A minibinder against an Abi-like protein from Acidipropionibacterium

This site on the Abi-like protein from Acidipropionibacterium poses a problem of mixed chemistry. Its helices and loops place arginines and a glutamate among small nonpolar residues and glycines. A binder has to accommodate both charges while covering surface where the target offers little side chain to grip.

Target sequence: MPNPVPALDAAQAVRWLSAPRYRRYLRVAADDHTLAMETYMWNSRVAAAGIVDVGHLEIAIRNAYDRELSRRYPEWAVDPQSALFQLEQGVQRARAQQHRRNQASLARLSDAKRGLSSRPTHAEVVAVLTFGFWSTLTVGERAPTIWNPILHRAFPKGTGRARVHGLVTSVVKFRNRLAHNEPVFSTRTGLENRLAEVRVLFELIDPDAYFYVAGHSTLGAALDSCPISGLTSATGID

Starting binder: MKRLSKDELADAIINAIIYGNNALLKALLDAHSKDEIKEAFDYGMDEDEKKGFYEYLKEELKDYYEKYKDI

The two are predicted to dock like this:
């Protein structure tokens, strides 16, 4: 039989979580402190399961994008002669904006390499680039230099850049909310819509991987373990 | 000018700005309602891209800036 979980009183919870976050859980728990803390811990389990599922999507995006980029720019993450992040098109204002984006991408590559061996391989660098690095590749100002000539090929024919960028941006924000343990039952989170966006983007990029991940996901079970009846139904999860 | 889906509209506006095609940009804005333009922006642009749109209008198409500055 597992040992009892230590007690944590309301003042300790306020000190740890801040008053606003603690009161959010207290409110949905009808002022029951024990239930509020159980619901906070439940939210952490849902957030953890969601991070895992989004992480699989991030891997799919990373590898699909690298495959297409590498066809055009072999070894782009490690080759100092690669032109990938030198590409500029349009009038001076647009090219200046693209230049700033290119310099930011090169800085992210440099940062990734510093965390690795003295001669990291292309695959090693790609594997440690953040979701934020990949999400900037579909911005509209890079459409003439990255989406149109290269990245559209990672998606089914006819898939629009704006749709992909909106989905990627939304998924990155959702991942960040999960990482900060924000309440999944908040209307600001919009959990049902966020999960639909994850599914849609995953099915666009790699439907076979999506169905495999969906079969292994623990998110549904985590949601079903909510200690407050109907809490997730009220947020539009149903 | 033919109405575009929100995907197509966002891309067309961005492309017009990238290449400085003010005739196309005016035609796109004239052919769509403010709600359609707002929907396209919310669908396919981040905040920096929206800011860039307003800065472009302010510099290049001032009467259009006044019309759209509150989107």
């Amino acid at each position: 039989m597992p040992n009892p979980v230590p007690a944590l009183d309301a003042a300790q919870a306020v000190r740890w979580l801040s008053a606003p976050r603690y009161r959010r859980y207290l409110r949905v728990a009808a002022d029951d402190h024990t239930l509020a803390m159980e619901t906070y811990m439940w939210n952490s389990r849902v957030a953890a399961a969601g991070i895992v599922d989004v992480g699989h999507l991030e891997i799919a995006i990373r590898n699909a994008y690298d495959r297409e980029l590498s066809r055009r720019y072999p070894e782009w993450a490690v080759d100092p002669q690669s032109a990938l992040f030198q590409l500029e098109q349009g009038v001076q204002r647009a090219r200046a904006q693209q230049h700033r984006r290119n310099q930011a991408s090169l800085a992210r590559l440099s940062d990734a390499k510093r965390g690795l061996s003295s001669r990291p391989t292309h695959a090693e660098v790609v594997a440690v680039l953040t979701f934020g690095f990949w999400s900037t590749l579909t911005v509209g100002e890079r459409a003439p230099t990255i989406w149109n000539p290269i990245l559209h090929r990672a998606f089914p024919k006819g898939t629009g850049r704006a749709r992909v960028h909106g989905l990627v941006t939304s998924v990155v924000k959702f991942r960040n909310r999960l990482a900060h343990n924000e309440p999944v039952f908040s209307t600001r989170t919009g959990l049902e819509n966020r999960l639909a966006e994850v599914r849609v983007l995953f099915e666009l990029i790699d439907p076979d991987a999506y169905f495999y991940v969906a079969g292994h996901s623990t998110l549904g079970a985590a949601l079903d373990s909510c200690p407050i009846s109907g809490l997730t139904s009220a947020t539009g999860i149903d | 000018m033919k109405r575009l889906s929100k995907d197509e509209l966002a891309d067309a506006i961005i492309n017009a700005i990238i290449y400085g095609n003010n005739a196309l940009l005016k035609a796109l804005l004239d052919a769509h309602s403010k709600d359609e333009i707002k929907e396209a922006f919310d669908y396919g642009m981040d905040e920096d891209e929206k800011k860039g749109f307003y800065e472009y209008l302010k510099e290049e198409l001032k009467d259009y800036y006044e019309k759209y500055k509150d989107i």

All structures and outcomes here come from computational prediction, with no experimental check. The binder has 71 residues, and every residue named with a higher number belongs to the target. Each mutant is made from, and compared with, the best design so far, called the template.

1. I18M replaces an isoleucine in the binder's first helix that packs against target Ala94, Glu141 and Pro144 and shares a backbone hydrogen bond with Val91. The replacement is predicted to diminish binding sharply. The mutant has no reliable placement on the target, which suggests that flexible methionine cannot stand in for the compact, branched shape of isoleucine.

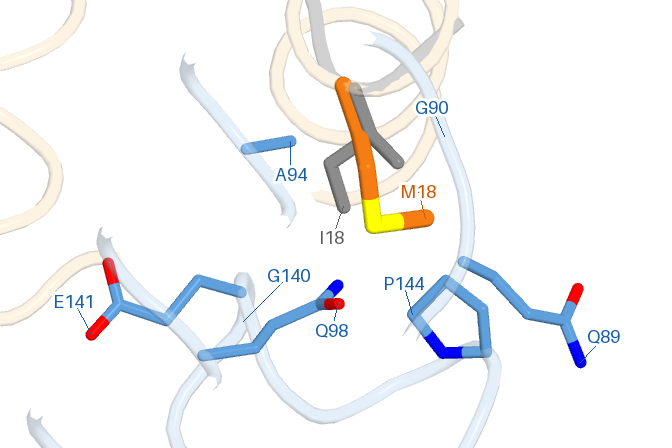
I18M laid onto the template's pose near Ala94, Glu141 and Pro144, with the old side chain gray, the new one orange and target residues blue. In every panel, a dashed line is a polar contact in that particular model; the text goes by what most predictions agree on, which may be fewer bonds.

2. D48E lengthens an acid in the fourth helix that only grazes target Arg101. Predicted binding is essentially unchanged, and the template stays. Glu48 reaches Arg101 for a salt bridge, but both it and binder Glu49 now lie near the target's Glu141, so repulsion may cancel the gain.

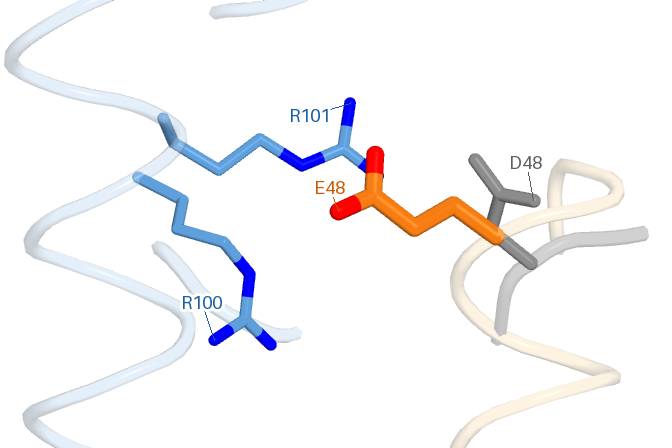
D48E with target Arg100 and Arg101.

3. D35E, Y43F, D48E and G52F come together. Asp35 and Gly52 have no steady target contact, Tyr43 rests against Arg163, and Asp48 brushes Arg101. The set is predicted to boost binding, and this mutant becomes the template. Phe52 lies against Arg93, Ala94 and Gln97, while Glu48 pairs with Arg101 and hydrogen-bonds to Gln97. Phe43 keeps the Arg163 contact, and Glu35 stays clear of the target. A ring covering the nonpolar stems of long polar side chains is a plausible gain, though no single replacement can be credited.

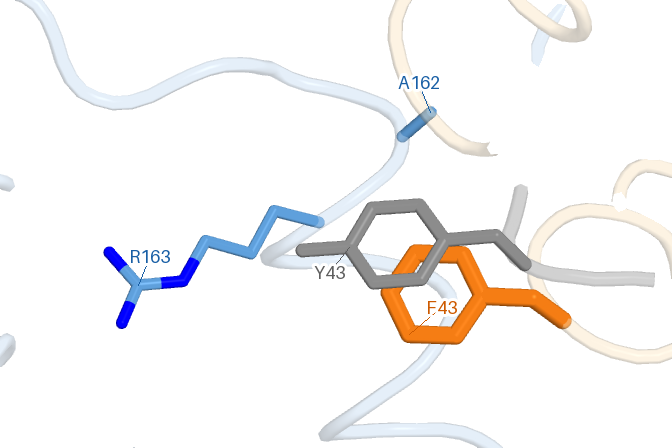
Y43F with target Ala162 and Arg163.

4. I17K puts a charge where isoleucine lightly contacts target Val91. This is predicted to diminish binding. Lys17 hydrogen-bonds to Gln97, but binder Glu48 loses its own bond to that residue and Phe52 loses its packing on Arg93. The longer side chain seems to disturb its neighbors more than it contributes.

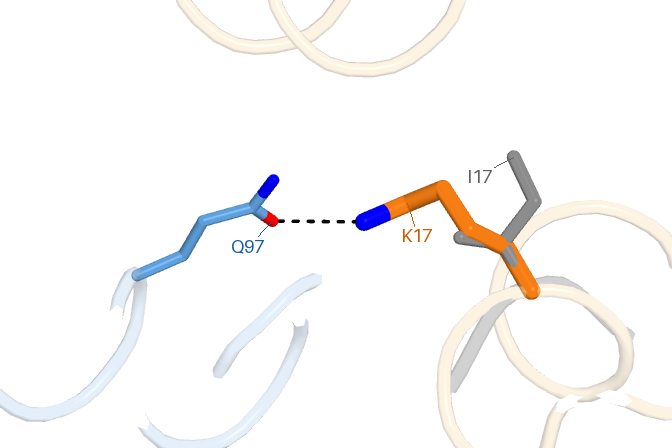
I17K with target Gln97.

5. The next mutant carries D7S, I18S, E49Q and F52E. Asp7 lies against Ala162 and Arg163, Ile18 holds its site by Ala94 and Pro144, Glu49 hydrogen-bonds to His165 and the Gly140 backbone, and Phe52 covers Arg93, Ala94 and Gln97. A severe loss of binding is predicted, with no dependable pose. Removing two hydrophobic contact residues is a likely cause, although the four effects cannot be separated.

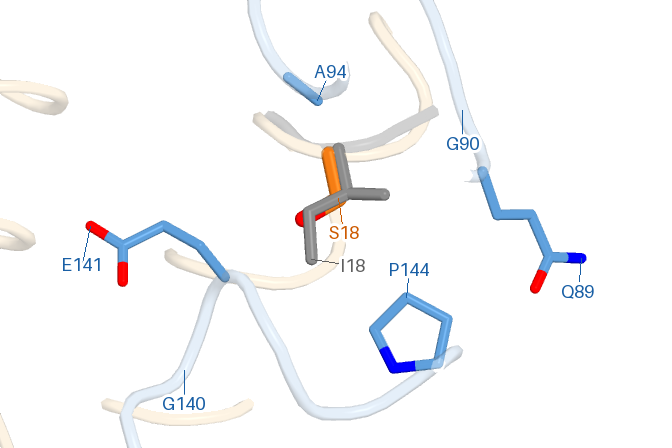
I18S laid onto the template's pose, with target Ala94, Glu141 and Pro144.

6. A10L enlarges a first-helix alanine that just reaches target Ala162. It is predicted to boost binding greatly, and the mutant takes over as the template. Leu10 packs on Ala162, and binder Asp7, a turn away, now lies against Gly160 and hydrogen-bonds to the backbone of Ala162 and Arg163. Phe52 gives up its Ala94 contact. Leucine probably fills a gap and seats this end of the helix against the target.

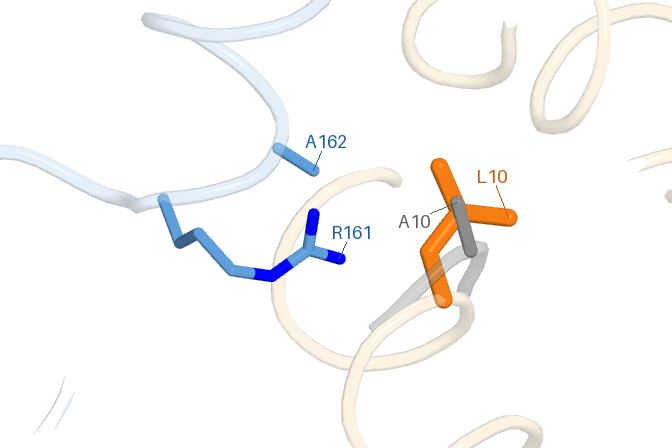
A10L with target Arg161 and Ala162.

7. I17Y, G44N, D46A and E60F are combined. Ile17 skims Val91 and Ala94, and Gly44 skims Ala162, His165 and Gly166. Asp46 pairs with Arg101 and hydrogen-bonds to His165, while Glu60 pairs with Arg93. Together the replacements are predicted to diminish binding heavily, and no trustworthy complex emerges. Taking away the acids of two salt bridges could be responsible, as could added bulk at positions 17 and 44.

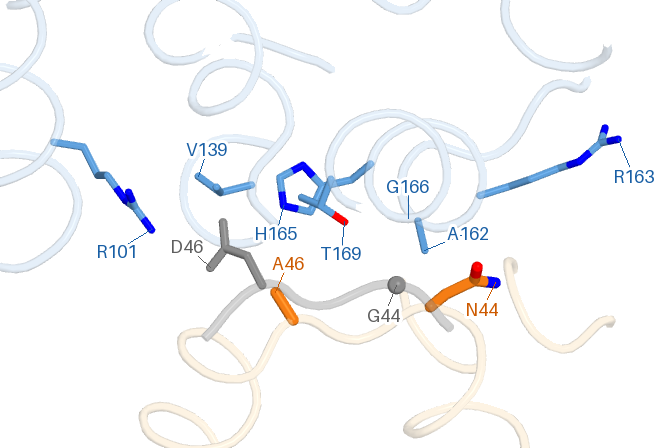
G44N and D46A with target Arg101, Ala162, His165 and Gly166.

8. F52L exchanges the ring lying on target Arg93 and Gln97 for an aliphatic side chain. Modelled binding falls steeply. Leu52 touches the same residues, so the contacts alone do not explain the loss. A broad, flat ring may cover these side chains better than leucine can.

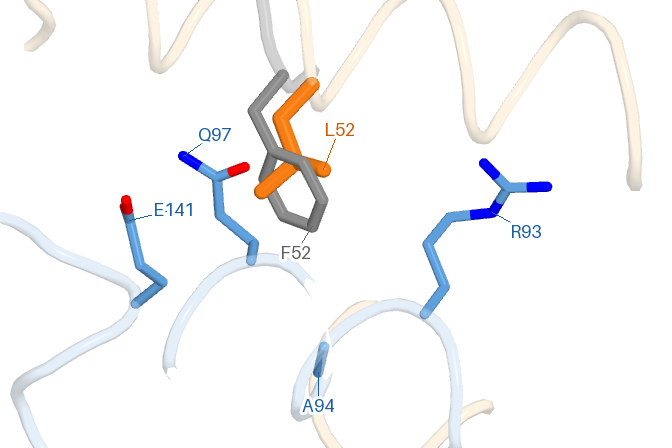
F52L with target Arg93, Ala94, Gln97 and Glu141.

9. F43I alters the third-helix residue that packs against target Ala162 and Arg163. The mutant is predicted to bind less well. Ile43 merely grazes Gly166, and binder Asp7 loses its backbone hydrogen bonds and its Gly160 contact. Isoleucine's branching may fit awkwardly here, since it is hydrophobic yet reproduces none of the ring's packing.

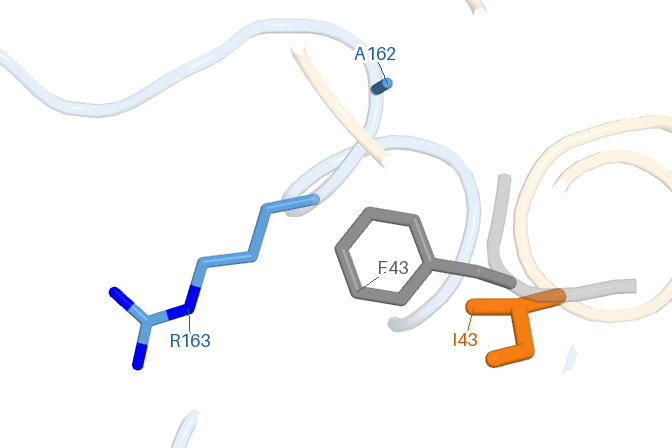
F43I with target Ala162 and Arg163.

10. E49Q neutralizes a glutamate that packs on Val139 and hydrogen-bonds to His165 and the Gly140 backbone, close to the like charge of Glu141. The change is predicted to diminish binding drastically, and the template is kept. Gln49 bonds to Glu141 in place of the old partners, and Asp7 again loses its backbone bonds. A carboxylate accepts hydrogen bonds at both oxygens, which apparently matters more than relief from repulsion.

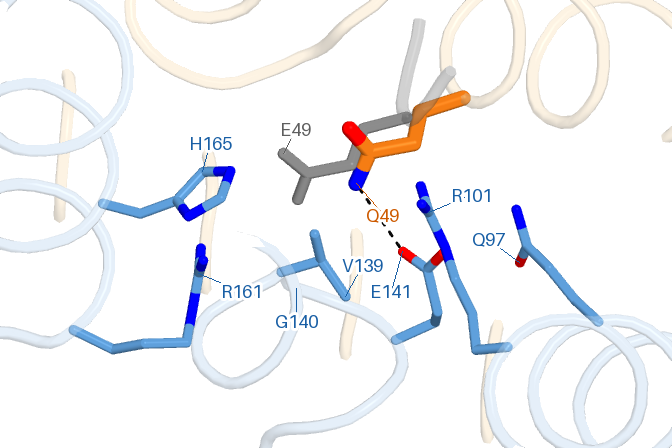
E49Q with target Val139, Gly140, Glu141 and His165.

11. F43S puts a small polar residue in place of the ring against Ala162 and Arg163. Predicted binding holds about level, and the template stands. As with isoleucine, only a faint Gly166 contact remains and the Asp7 bonds disappear, although Phe52 regains Ala94. The contacts do not clearly explain why serine fares better. Neither the ring nor those Asp7 bonds seem indispensable, and a small residue may simply be easier to accommodate than a branched one.

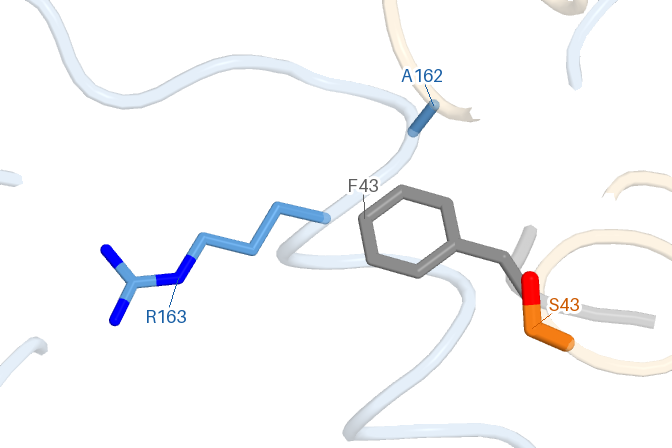
F43S with target Ala162 and Arg163.

12. D11P, E47D, E48Q and E60Q form one mutant. Asp11, Glu48 and Glu60 make salt bridges to Arg161, Arg101 and Arg93 respectively, and Glu47 has no steady partner. There is no appreciable change in predicted binding, and the mutant is not adopted. It sits differently, however, with Pro11 against Thr189 and Thr235 and bonded through its backbone to Asn193, Gln48 bonded to Thr169, and Gln60 near Gly160. Since this is another interface, it does not show that the original pose can spare those acids.

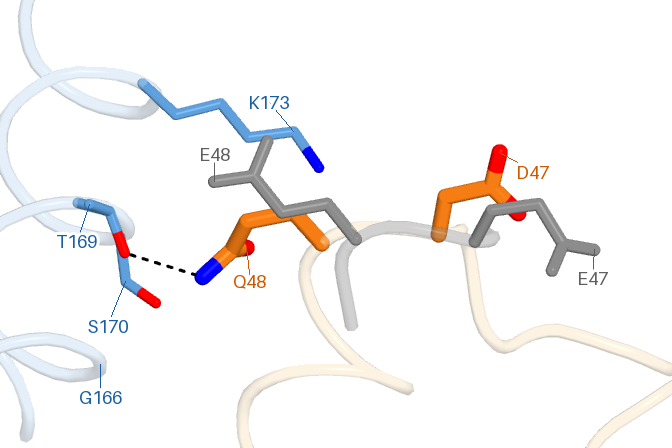
E48Q and E47D, with the old binder laid onto the new pose, near target Gly166, Thr169, Ser170 and Lys173.

13. I17F introduces a ring where isoleucine has only glancing contact with Val91 and Ala94. It is predicted to diminish binding markedly. Phe17 does no more than brush Val91, and Asp7 loses its bond to the Arg163 backbone. These small shifts hardly account for the loss, but together with the lysine mutant they suggest that position 17 takes longer side chains poorly.

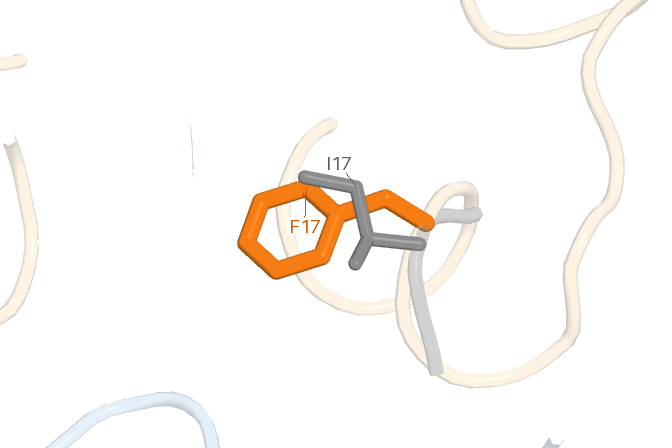
I17F, with no target residue close enough to be drawn.

14. E47D shortens a fourth-helix acid that has no lasting contact with the target. The prediction is for much the same binding, so the template remains. Asp47 finds no partner either, and keeping the charge at an unengaged position presumably leaves the interface as it was.

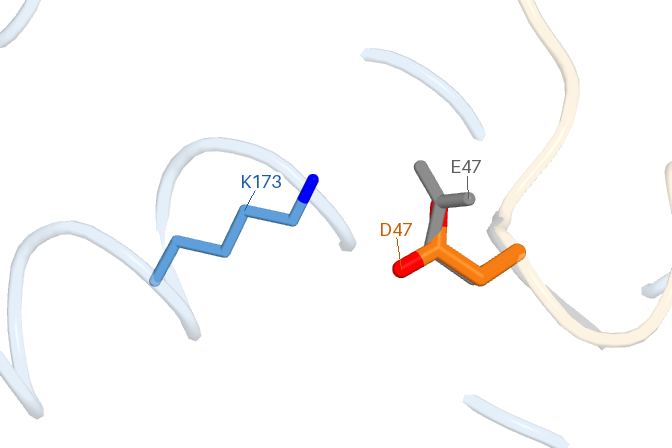
E47D with target Lys173.

15. E8D, Y19F, G44V and E49Q are made at once. Glu8 has no steady contact, Tyr19 hydrogen-bonds to Gln89 and packs on it and Gly90, Gly44 lies lightly by Gly166, and Glu49 bonds to Gly140 and His165. Binding is expected to be far weaker. Phe19 packs on Gly90 and Pro144 without the hydrogen bond, Val44 meets Gly166, Gln49 keeps only faint contacts, and the Asp7 backbone bonds are gone. E49Q could suffice, given its effect alone, so the other replacements cannot be judged.

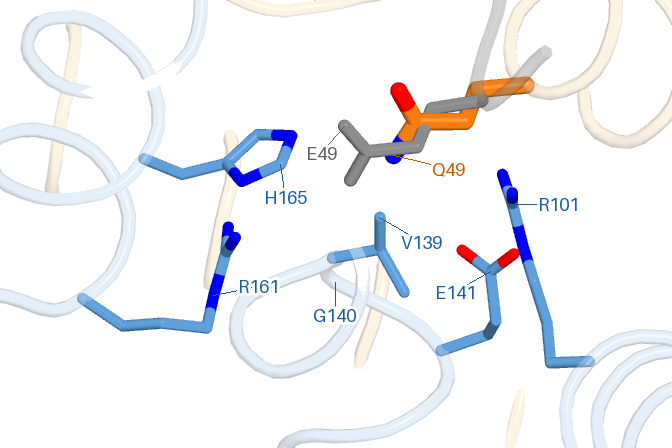
E49Q with target Arg101, Val139, Gly140, Glu141 and His165.

16. I18Y places an aromatic side chain at the position that packs on Ala94, Glu141 and Pro144 and bonds to the Val91 backbone. This is predicted to diminish binding profoundly. The binder finds no convincing pose, and with the methionine result this points to a site selective for shape, where hydrophobicity is not enough.

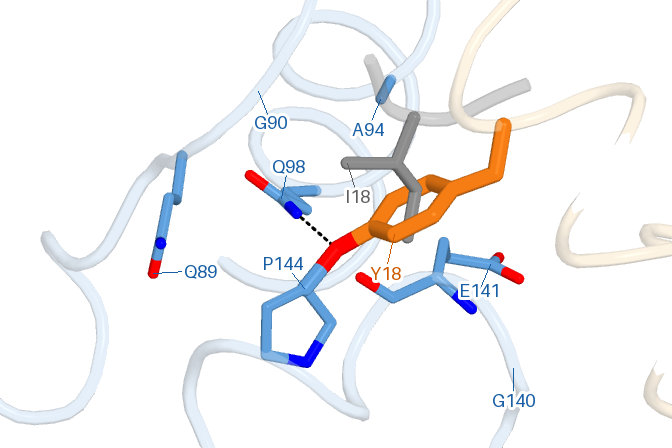
I18Y with target Ala94, Gly140, Glu141 and Pro144.

17. L10M, E48K, Y56W and E60Y are introduced together. Leu10 packs on Ala162, Glu48 engages Gln97 and Arg101, Tyr56 lies on Arg93, and Glu60 forms a salt bridge with that arginine. Computed binding drops a long way. Met10 retains Ala162 and Trp56 adds Val91, but Lys48 sets a positive charge beside Arg101, Tyr60 scarcely reaches Arg93, and Asp7 loses its backbone bonds. Poorer charge matching is a reasonable explanation, though it is not tested in isolation.

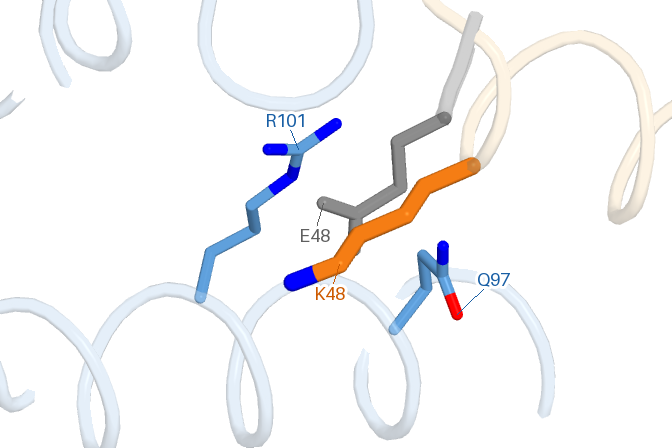
E48K with target Gln97 and Arg101.

18. I18M, Y19Q, G20A and E48L change three consecutive residues and one fourth-helix acid. Ile18 and Tyr19 contact the target around Gln89 to Ala94, Gly20 grazes Val91, and Glu48 engages Gln97 and Arg101. The combination is predicted to diminish binding severely, leaving the pose undetermined. I18M does as much by itself, so little can be inferred about the rest.

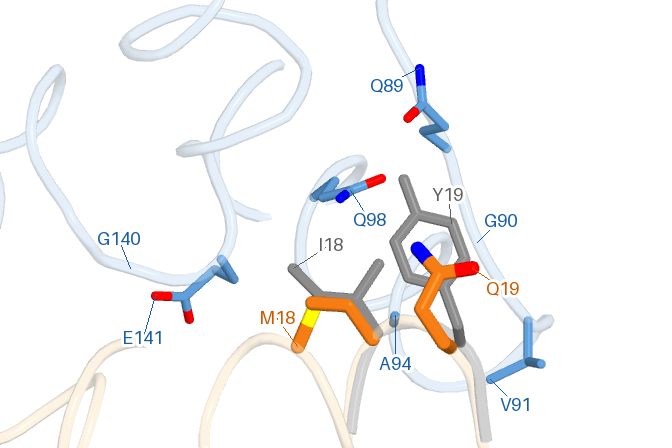
I18M and Y19Q laid onto the template's pose, with target Gln89, Gly90, Val91 and Ala94.

The best design overall is mutant 6, which carries A10L, D35E, Y43F, D48E and G52F. Its interface is modelled with confidence, and it is predicted to bind far better than the starting design.

Final binder: MKRLSKDELLDAIINAIIYGNNALLKALLDAHSKEEIKEAFDFGMDEEEKKFFYEYLKEELKDYYEKYKDI

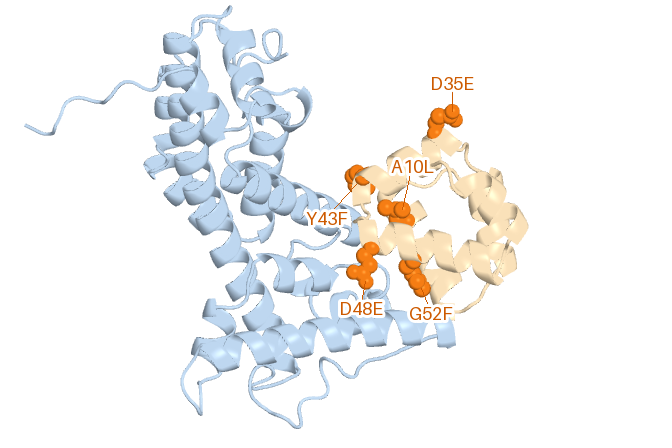
The final complex, with the target pale blue, the binder pale orange and the side chains that differ from the start as orange spheres.

For this target, the predictions favor closely fitted hydrophobic side chains supported by acids. The clearest preferences in the binder are leucine at 10 against Ala162, isoleucine at 18 among Ala94, Glu141 and Pro144, phenylalanine at 52 across Arg93 and Gln97, and glutamate at 49 for His165 and the Gly140 backbone. Acids at 11, 46, 48 and 60 meet Arg161, Arg101 and Arg93, and Asp7 and Tyr19 add hydrogen bonds, though their individual worth is less certain.

The predictions disfavor lysine or phenylalanine at 17, methionine or tyrosine at 18, leucine at 52 and an amide at 49. Position 43 accepts phenylalanine or serine more readily than isoleucine, and position 47 takes either acid. A new contact is no guarantee of better predicted binding, particularly when it displaces partners the binder already has.